The site on this bacterial (2Fe-2S)-binding protein poses a mixed chemical problem. Methionine, leucine and aromatic side chains offer greasy surface, but they lie among charged residues and loop backbone that need polar partners. A binder has to cover the first without stranding the second. Here the binder is a 114-residue nanobody, and each design is made by mutating the template, meaning the best design so far. All structures and binding changes are computed by structure prediction, and none has been measured.

The target sequence is: MPLLDVEGFGTIDADDGTRLVNAVRATGADIGHRCGGQAKCTTCRVTFSEGEPGPMTRAEYDKLAQTNALGDYRLACQIRVDRPMTVTPLMLAEEMGWDNPGPEPAADVEPEAQWHEREALASEE

The starting nanobody is: QVQLVETGGGLVQPGGSLRLSCTASGFDIKYNWLTWYRQAPGKQRELVAVIDDEGSFTNYTDSVRGRFTISRDNTKNMVYLQMNSLKPEDTAVYYCNVLNRKSWGQGTQVTVSS

A model of the two together, with the target as the first chain:
């Protein structure tokens, strides 16, 4: 049962495979998810100090490449908690001035719960 | 190479106006959330304004709300900060950036003094 530490919000024991955006919400953090976890809005941005996974979903990779953000942050809606992780949410609803962080993301990763090595994702462009 | 260059700063009297420009190169701003920050001498860099990727959401730090306006022109790959009713407290180096990007440009100096 992996431990998730969210900077500024504390730690939780997450069930293995829990969607990272939802595990962050469970700490009380108002991390953004304005598109409801579809890798479209990029408001679920996090950085990792521990446990960053290498592989990405197609949706995450394509969105980060489109925004020239590969290497700058990750999209929590496209990551499962499967190891000890320490993350910092970068877009919190209160700090951004939003009334709410967005529609609740589904329990499972969408639109596609398939992870690929970044090199493979890059070469298909 | 990815680059954002700030221009338009200068010396202005209190109550005056300036329009800052930010030219992006090496990437297309139309997919990005864009920001202006400022840093006064001896202080930490602070967020001034943010605009979302579609231009439909903006927000401002309280001290500039109603006086400053962030805007974007995706056709020209540019971001602007219109600054009205300037006060000595607005004196700072102003930076534009993509939200959460780690690299910073040189900035442009704004000095509000009689």
């Amino acid at each position: 049962m992996p431990l998730l530490d969210v900077e500024g919000f504390g730690t939780i024991d997450a069930d293995d495979g829990t969607r990272l955006v939802n595990a962050v919400r469970a700490t009380g953090a108002d991390i953004g998810h304005r598109c409801g976890g579809q890798a479209k809005c990029t408001t679920c941005r996090v950085t990792f100090s521990e446990g960053e996974p290498g592989p990405m979903t197609r949706a995450e990779y394509d969105k980060l490449a489109q925004t020239n953000a590969l290497g700058d942050y990750r999209l929590a809606c496209q990551i499962r908690v499967d190891r000890p992780m320490t993350v910092t949410p970068l877009m919190l609803a209160e700090e951004m001035g939003w009334d709410n962080p967005g529609p609740e993301p589904a329990a499972d990763v969408e639109p596609e719960a398939q992870w690929h090595e970044r090199e493979a994702l890059a070469s298909e462009e | 190479q990815v680059q954002l260059v700030e221009t338009g700063g200068g010396l202005v009297q209190p109550g005056g106006s300036l329009r800052l420009s930010c030219t992006a190169s090496g990437f297309d701003i139309k997919y990005n959330w864009l920001t202006w920050y400022r840093q006064a001498p001896g202080k930490q860099r602070e967020l001034v304004a943010v605009i979302d990727d579609e231009g439909s959401f903006t927000n401002y730090t309280d001290s500039v709300r109603g006086r400053f306006t962030i805007s974007r022109d995706n056709t020209k790959n540019m971001v602007y900060l219109q600054m009205n009713s300037l006060k000595p407290e607005d004196t700072a180096v102003y930076y534009c950036n993509v939200l959460n990007r780690k690299s910073w440009g040189q900035g442009t100096q704004v000095t509000v003094s009689s």

Numbering runs sequentially along each chain, not by an antibody scheme. At the outset, the nanobody's CDR1 meets the target's helical Gln66 and Thr67 and reaches across to Met91, Met96 and Trp98. CDR2 lies against target Met96 and Trp98, while CDR3 engages target Arg45, Asp72, Tyr73, Leu90 and Met91.

The first design combines Trp33Lys in CDR1 with Lys102Asn in CDR3. The tryptophan lies against target Thr43, Met91, Met96 and Trp98, and the lysine rests on target Asp72. Basically, the pair pushes predicted binding sharply downward. The model cannot place this nanobody with confidence, so there are no new contacts to read. Trading a broad ring for a charged chain in a largely nonpolar patch is a plausible cause, though losing the positive charge near Asp72 may also matter.

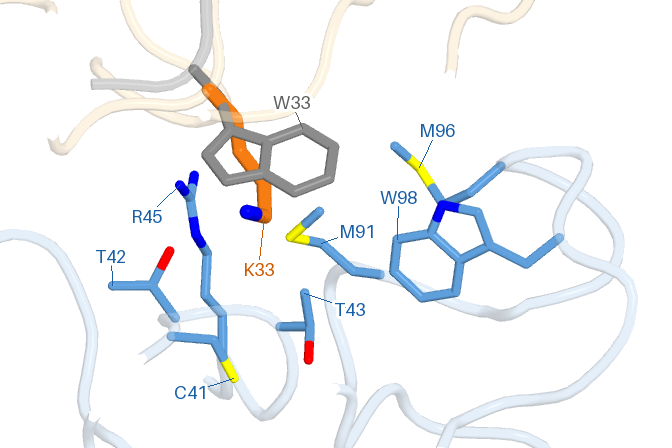
Trp33Lys beside target Thr43, Met91, Met96 and Trp98, with the old side chain gray, the new one orange and the target's residues blue. These views use one predicted model apiece and draw its polar contacts as dashes; the text counts only contacts that most of the models share.

Next comes Asn100His in CDR3, where the asparagine hydrogen-bonds to target Arg45 and touches Tyr73 and Leu90. Predicted binding after this mutation is stronger, and the design becomes the template. Histidine keeps all of those contacts and also leans on Arg45 and Met91. The imidazole probably suits this spot because it can still accept a hydrogen bond while presenting a flat face to its neighbors.

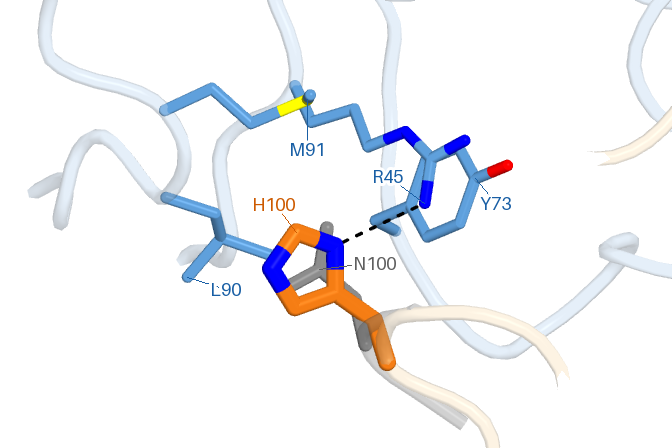
Asn100His among target Arg45, Tyr73, Leu90 and Met91.

Tyr31Arg replaces a CDR1 ring that lies against target Gln66. The variant shows greatly reduced binding in the prediction, and it has no reliable docked position. Since this is a single mutation, position 31 evidently matters more than its one partner suggests. A flexible, charged side chain may be a poor substitute for a ring resting on the helix.

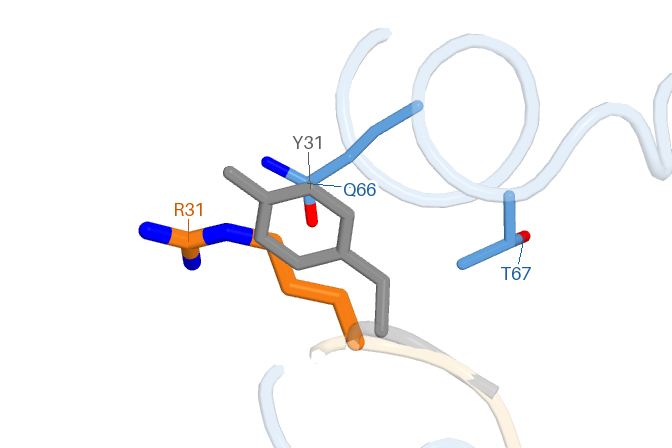
Tyr31Arg next to target Gln66 and Thr67.

In CDR2, Phe57Ile changes the residue that sits against target Trp98. With this mutation, affinity for the target is expected to decrease. Isoleucine still reaches Trp98, so the difference is presumably in the quality of the contact, with a branched aliphatic group matching the indole less well than a flat ring does.

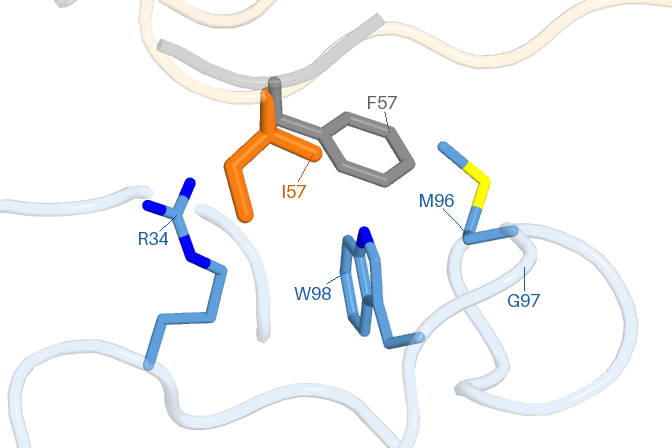
Phe57Ile with target Arg34, Met96, Gly97 and Trp98.

Trp33Tyr and Phe57His together alter both rings that touch target Trp98, the first of which also covers target Thr43, Met91 and Met96. Predicted binding to the target improves, and both mutations go into the template. Tyr33 retains only the two methionines, while His57 contacts Gly97 and Trp98 and hydrogen-bonds to the Gly97 backbone. Elsewhere, nanobody Val50 meets target Met96, and nanobody Asn32 and Asn59 pick up hydrogen bonds to the backbone of target Thr67 and Glu95, respectively. A salt bridge from nanobody Asp52 to target Arg34 is lost. The smaller rings may let the nanobody settle closer to the target's main chain, but neither mutation can be credited alone.

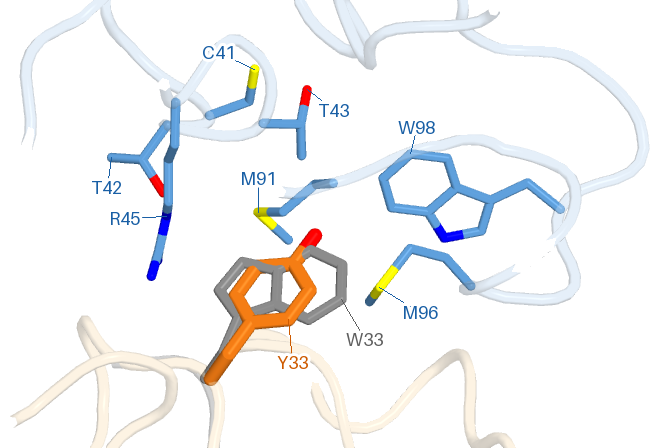
Trp33Tyr with target Thr43, Met91, Met96 and Trp98.

Leu99Met and Arg101Ser both fall in CDR3. The leucine touches target Met91 and hydrogen-bonds through its backbone to target Arg45, while the arginine only grazes target Asp72. In the model this variant behaves as a binder about equivalent to the template, which is kept. Met99 preserves the backbone bond and exchanges Met91 for Met96, and Ser101 remains marginal. It looks like one hydrophobic contact traded for another.

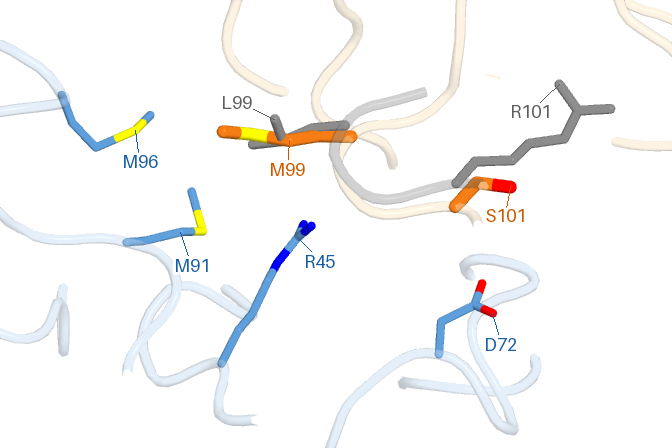
Leu99Met and Arg101Ser with target Arg45, Asp72, Met91 and Met96.

The next design pairs Phe27Tyr with Tyr33Ala in CDR1. Phe27 scarcely reaches target Asn68, whereas Tyr33 lies on target Met91 and Met96. These mutations drive computed binding steeply downward, and no dependable complex emerges. Alanine would leave the methionines uncovered, which is the likelier explanation, although the new hydroxyl at 27 could also disturb the loop.

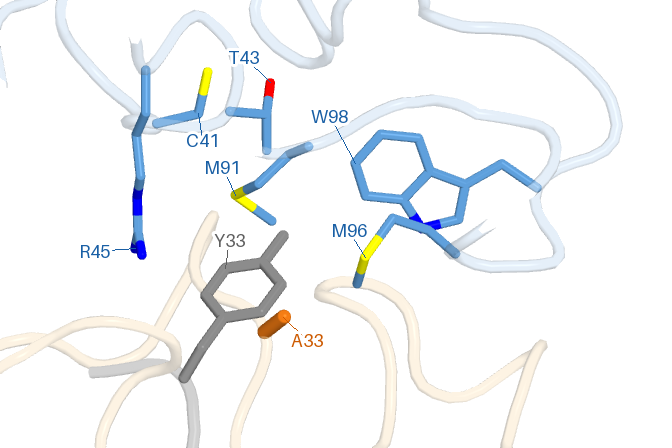
Tyr33Ala with target Thr43, Met91, Met96 and Trp98.

His57Tyr changes the ring that contacts target Gly97 and Trp98 and bonds to the Gly97 backbone. Modelled binding afterward is much weaker. The tyrosine gives up both partners and instead touches target Met96 and bonds to its backbone. Nanobody Val50 and Asn59 lose their side-on contacts with Met96, and Asn59 loses its bond to target Glu95. Being aromatic is therefore not enough here, and the longer phenol seems to dislodge its CDR2 neighbors.

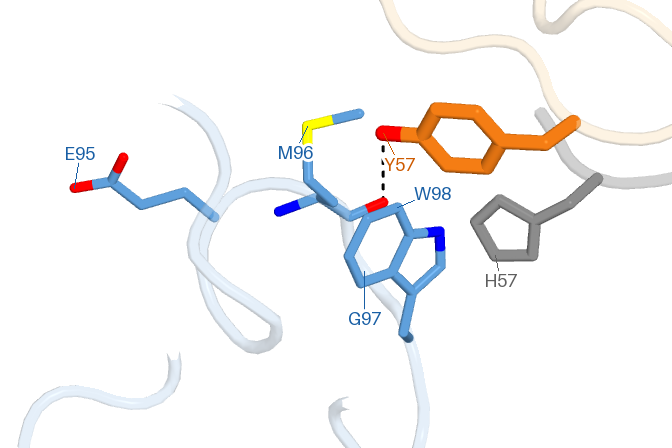
His57Tyr beside target Glu95, Met96, Gly97 and Trp98.

Asn32Lys and Asn59Thr replace two amides that bond to the target's main chain, Asn32 at Thr67 and Asn59 at Glu95 and Met96. The variant shows far poorer predicted binding, and its placement is uncertain. Backbone hydrogen bonds demand a particular reach and angle, so lysine may be too long and threonine too short. Either could account for the loss.

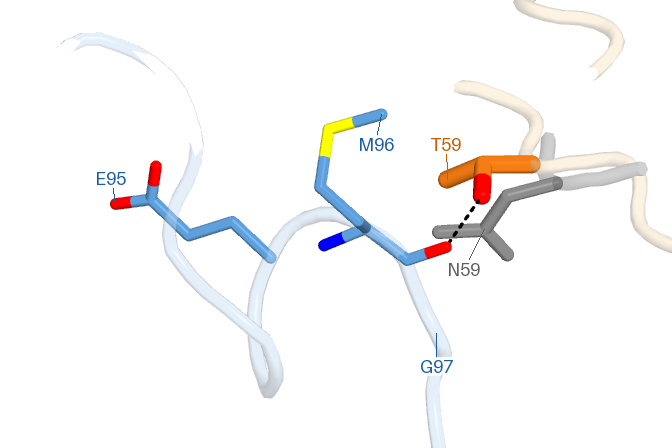
Asn59Thr beside target Glu95, Met96 and Gly97.

Tyr31Met with Leu99Gly changes the ring on target Gln66 and the residue that meets target Met91 and Arg45. Affinity for the target is expected to fall a long way, and the model settles on no trustworthy arrangement. Glycine removes a hydrophobic side chain and may loosen the backbone that bonds to Arg45, while methionine lacks the ring at 31. Their shares cannot be separated.

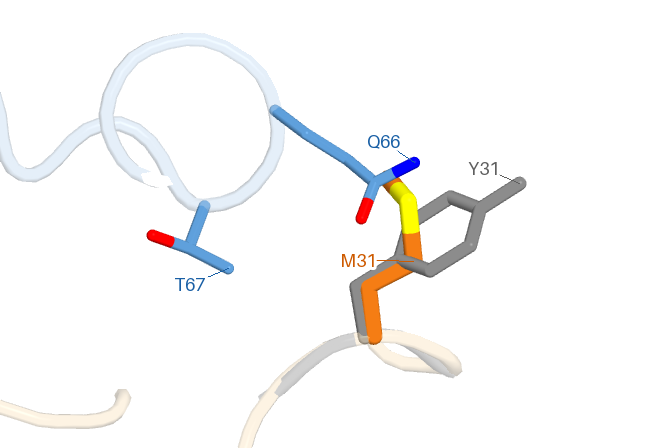
Tyr31Met near target Gln66 and Thr67, with the variant laid onto the earlier design's pose.

Tyr33Gln and Lys102Thr follow. The tyrosine covers target Met91 and Met96, and the lysine at this stage just brushes target Gly71 and Asp72. Predicted binding to the target is greatly reduced, with no convincing docking. Given how little Lys102 touches, I suspect the polar amide placed against the methionines, though the pair does not prove it.

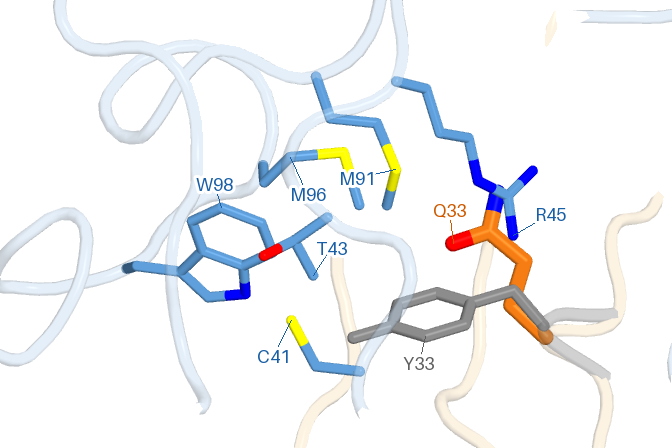
Tyr33Gln with target Thr43, Met91, Met96 and Trp98, the variant being laid onto the earlier design's pose.

Another design joins Asp53Pro in CDR2 to Leu99Phe in CDR3. The aspartate has no consistent partner on the target, and the leucine contacts target Met91, with its backbone bonded to Arg45. This variant behaves as an improved binder in the model, and both mutations are carried forward. Phe99 keeps the backbone bond and spans Met91 and Met96, where leucine and methionine each reached only one. Nanobody Tyr33 also gains target Thr43. Fuller coverage of the methionines is an attractive explanation, but Pro53, though it makes no lasting contact, could help by stiffening CDR2 or removing a charge.

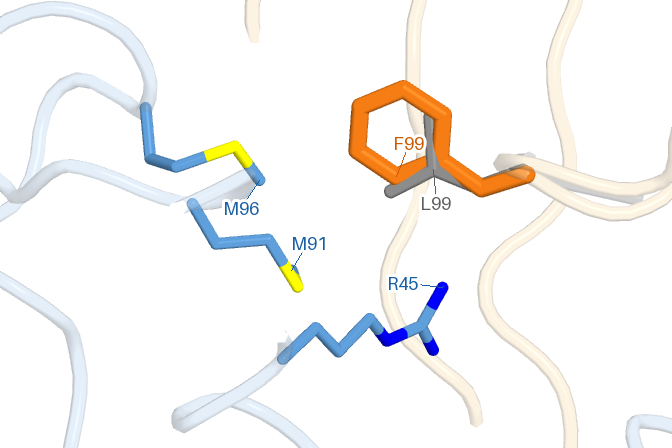
Leu99Phe with target Arg45, Met91 and Met96.

Asn32Gln and Asn59Tyr change the asparagines bonded to the backbone of target Thr67 and of target Glu95 and Met96. Basically, they send predicted binding far downward, and the complex is no longer well defined. Glutamine keeps the amide but moves it out by one carbon, and tyrosine is much bulkier. This again suggests that at least one of the two sites needs asparagine's particular geometry.

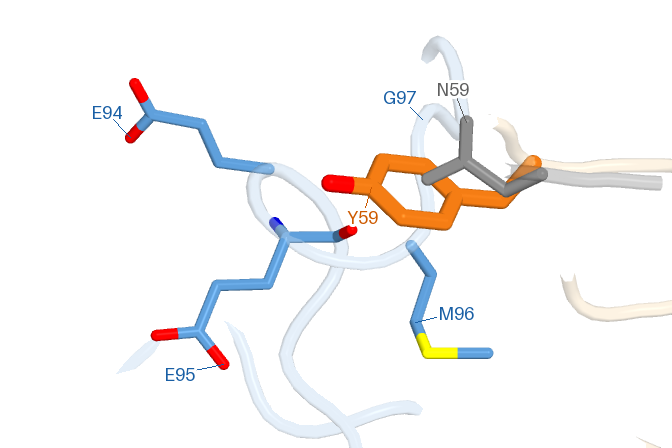
Asn59Tyr with target Glu94, Glu95, Met96 and Gly97.

Val50Tyr and His57Asp alter the CDR2 residues that touch, respectively, target Met96 and target Gly97 and Trp98. Computed binding after these mutations is much weaker, and no credible pose is found. Tyrosine may crowd a space that valine fits, while aspartate removes the ring beside Trp98 and brings negative charge toward an already acidic stretch.

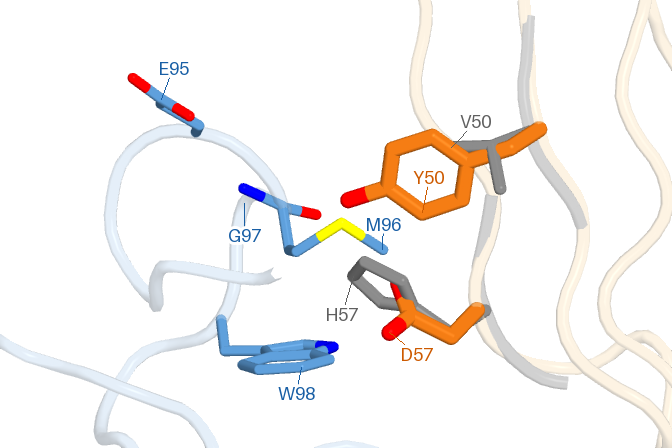
Val50Tyr and His57Asp near target Glu95, Met96, Gly97 and Trp98, with the variant laid onto the earlier design's pose.

Tyr31Phe with Tyr33Gln changes the CDR1 rings that rest on target Gln66 and on target Thr43, Met91 and Met96. The variant shows heavily reduced binding in the prediction and cannot be positioned reliably. Both designs containing Gln33 fare badly, which points toward that residue and leaves open whether position 31 needs its hydroxyl.

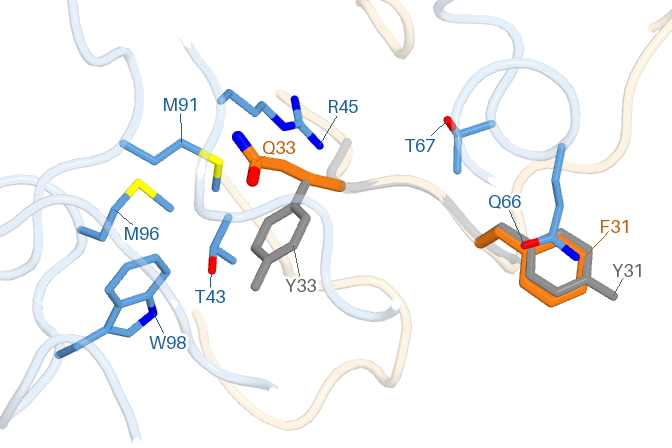
Tyr31Phe and Tyr33Gln with target Gln66, Thr67, Thr43, Met91 and Met96, the variant being laid onto the earlier design's pose.

Pro53Glu and Arg101Ser change a proline with no regular target contact and an arginine that skims target Asp72. With this pair, affinity is predicted to drop sharply. Glu53 finds no stable partner, and Ser101 stays at the edge of Asp72. Nanobody His100 gains a bond to the backbone of target Leu90, and Tyr33 loses target Thr43. These small shifts do not explain so large a loss. Ser101 was tolerated alongside Met99, so an indirect effect of position 53 is possible.

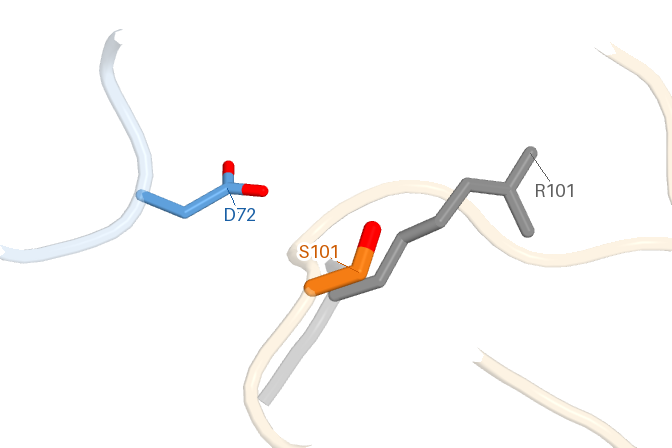
Arg101Ser beside target Asp72.

The best design overall is the template carrying Trp33Tyr, Asp53Pro, Phe57His, Leu99Phe and Asn100His. It is predicted to bind far better than the starting nanobody, and its interface is modelled with confidence.

Its sequence is: QVQLVETGGGLVQPGGSLRLSCTASGFDIKYNYLTWYRQAPGKQRELVAVIDPEGSHTNYTDSVRGRFTISRDNTKNMVYLQMNSLKPEDTAVYYCNVFHRKSWGQGTQVTVSS

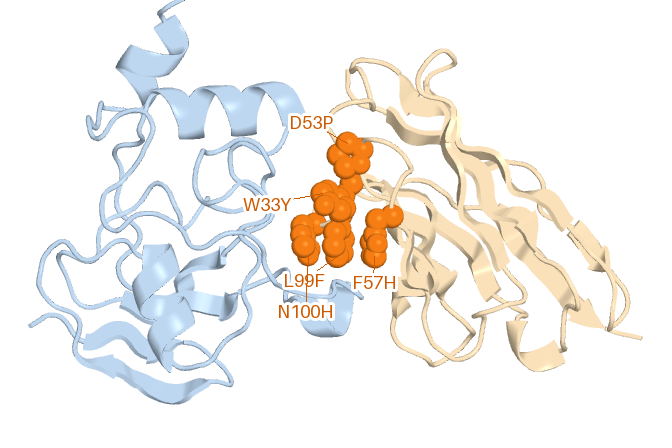
The whole final complex, with the target pale blue, the nanobody pale orange and the side chains that differ from the start shown as orange spheres.

For this target, the predictions favor aromatic cover over Met91 and Met96, supplied by the nanobody's Tyr33 and Phe99, with a small hydrophobic Val50 alongside. Around that core they favor compact rings with polar atoms, namely His100 bonded to target Arg45 and nestled against Tyr73 and Leu90, and His57 against target Gly97 and Trp98. They also favor keeping Tyr31 on target Gln66, and the short amides of Asn32 and Asn59 on the target's backbone at Thr67, Glu95 and Met96. Proline at 53 belongs to the preferred combination, though its own contribution is unresolved.

On the nanobody, the clearest things to avoid are arginine at 31 and tyrosine or isoleucine at 57, each of which lowers predicted binding by itself. Paired mutations argue, less directly, against small, charged or amide side chains at 33, glycine at 99, bulk at 50, acids at 53 or 57, and replacing the two backbone-bonding asparagines.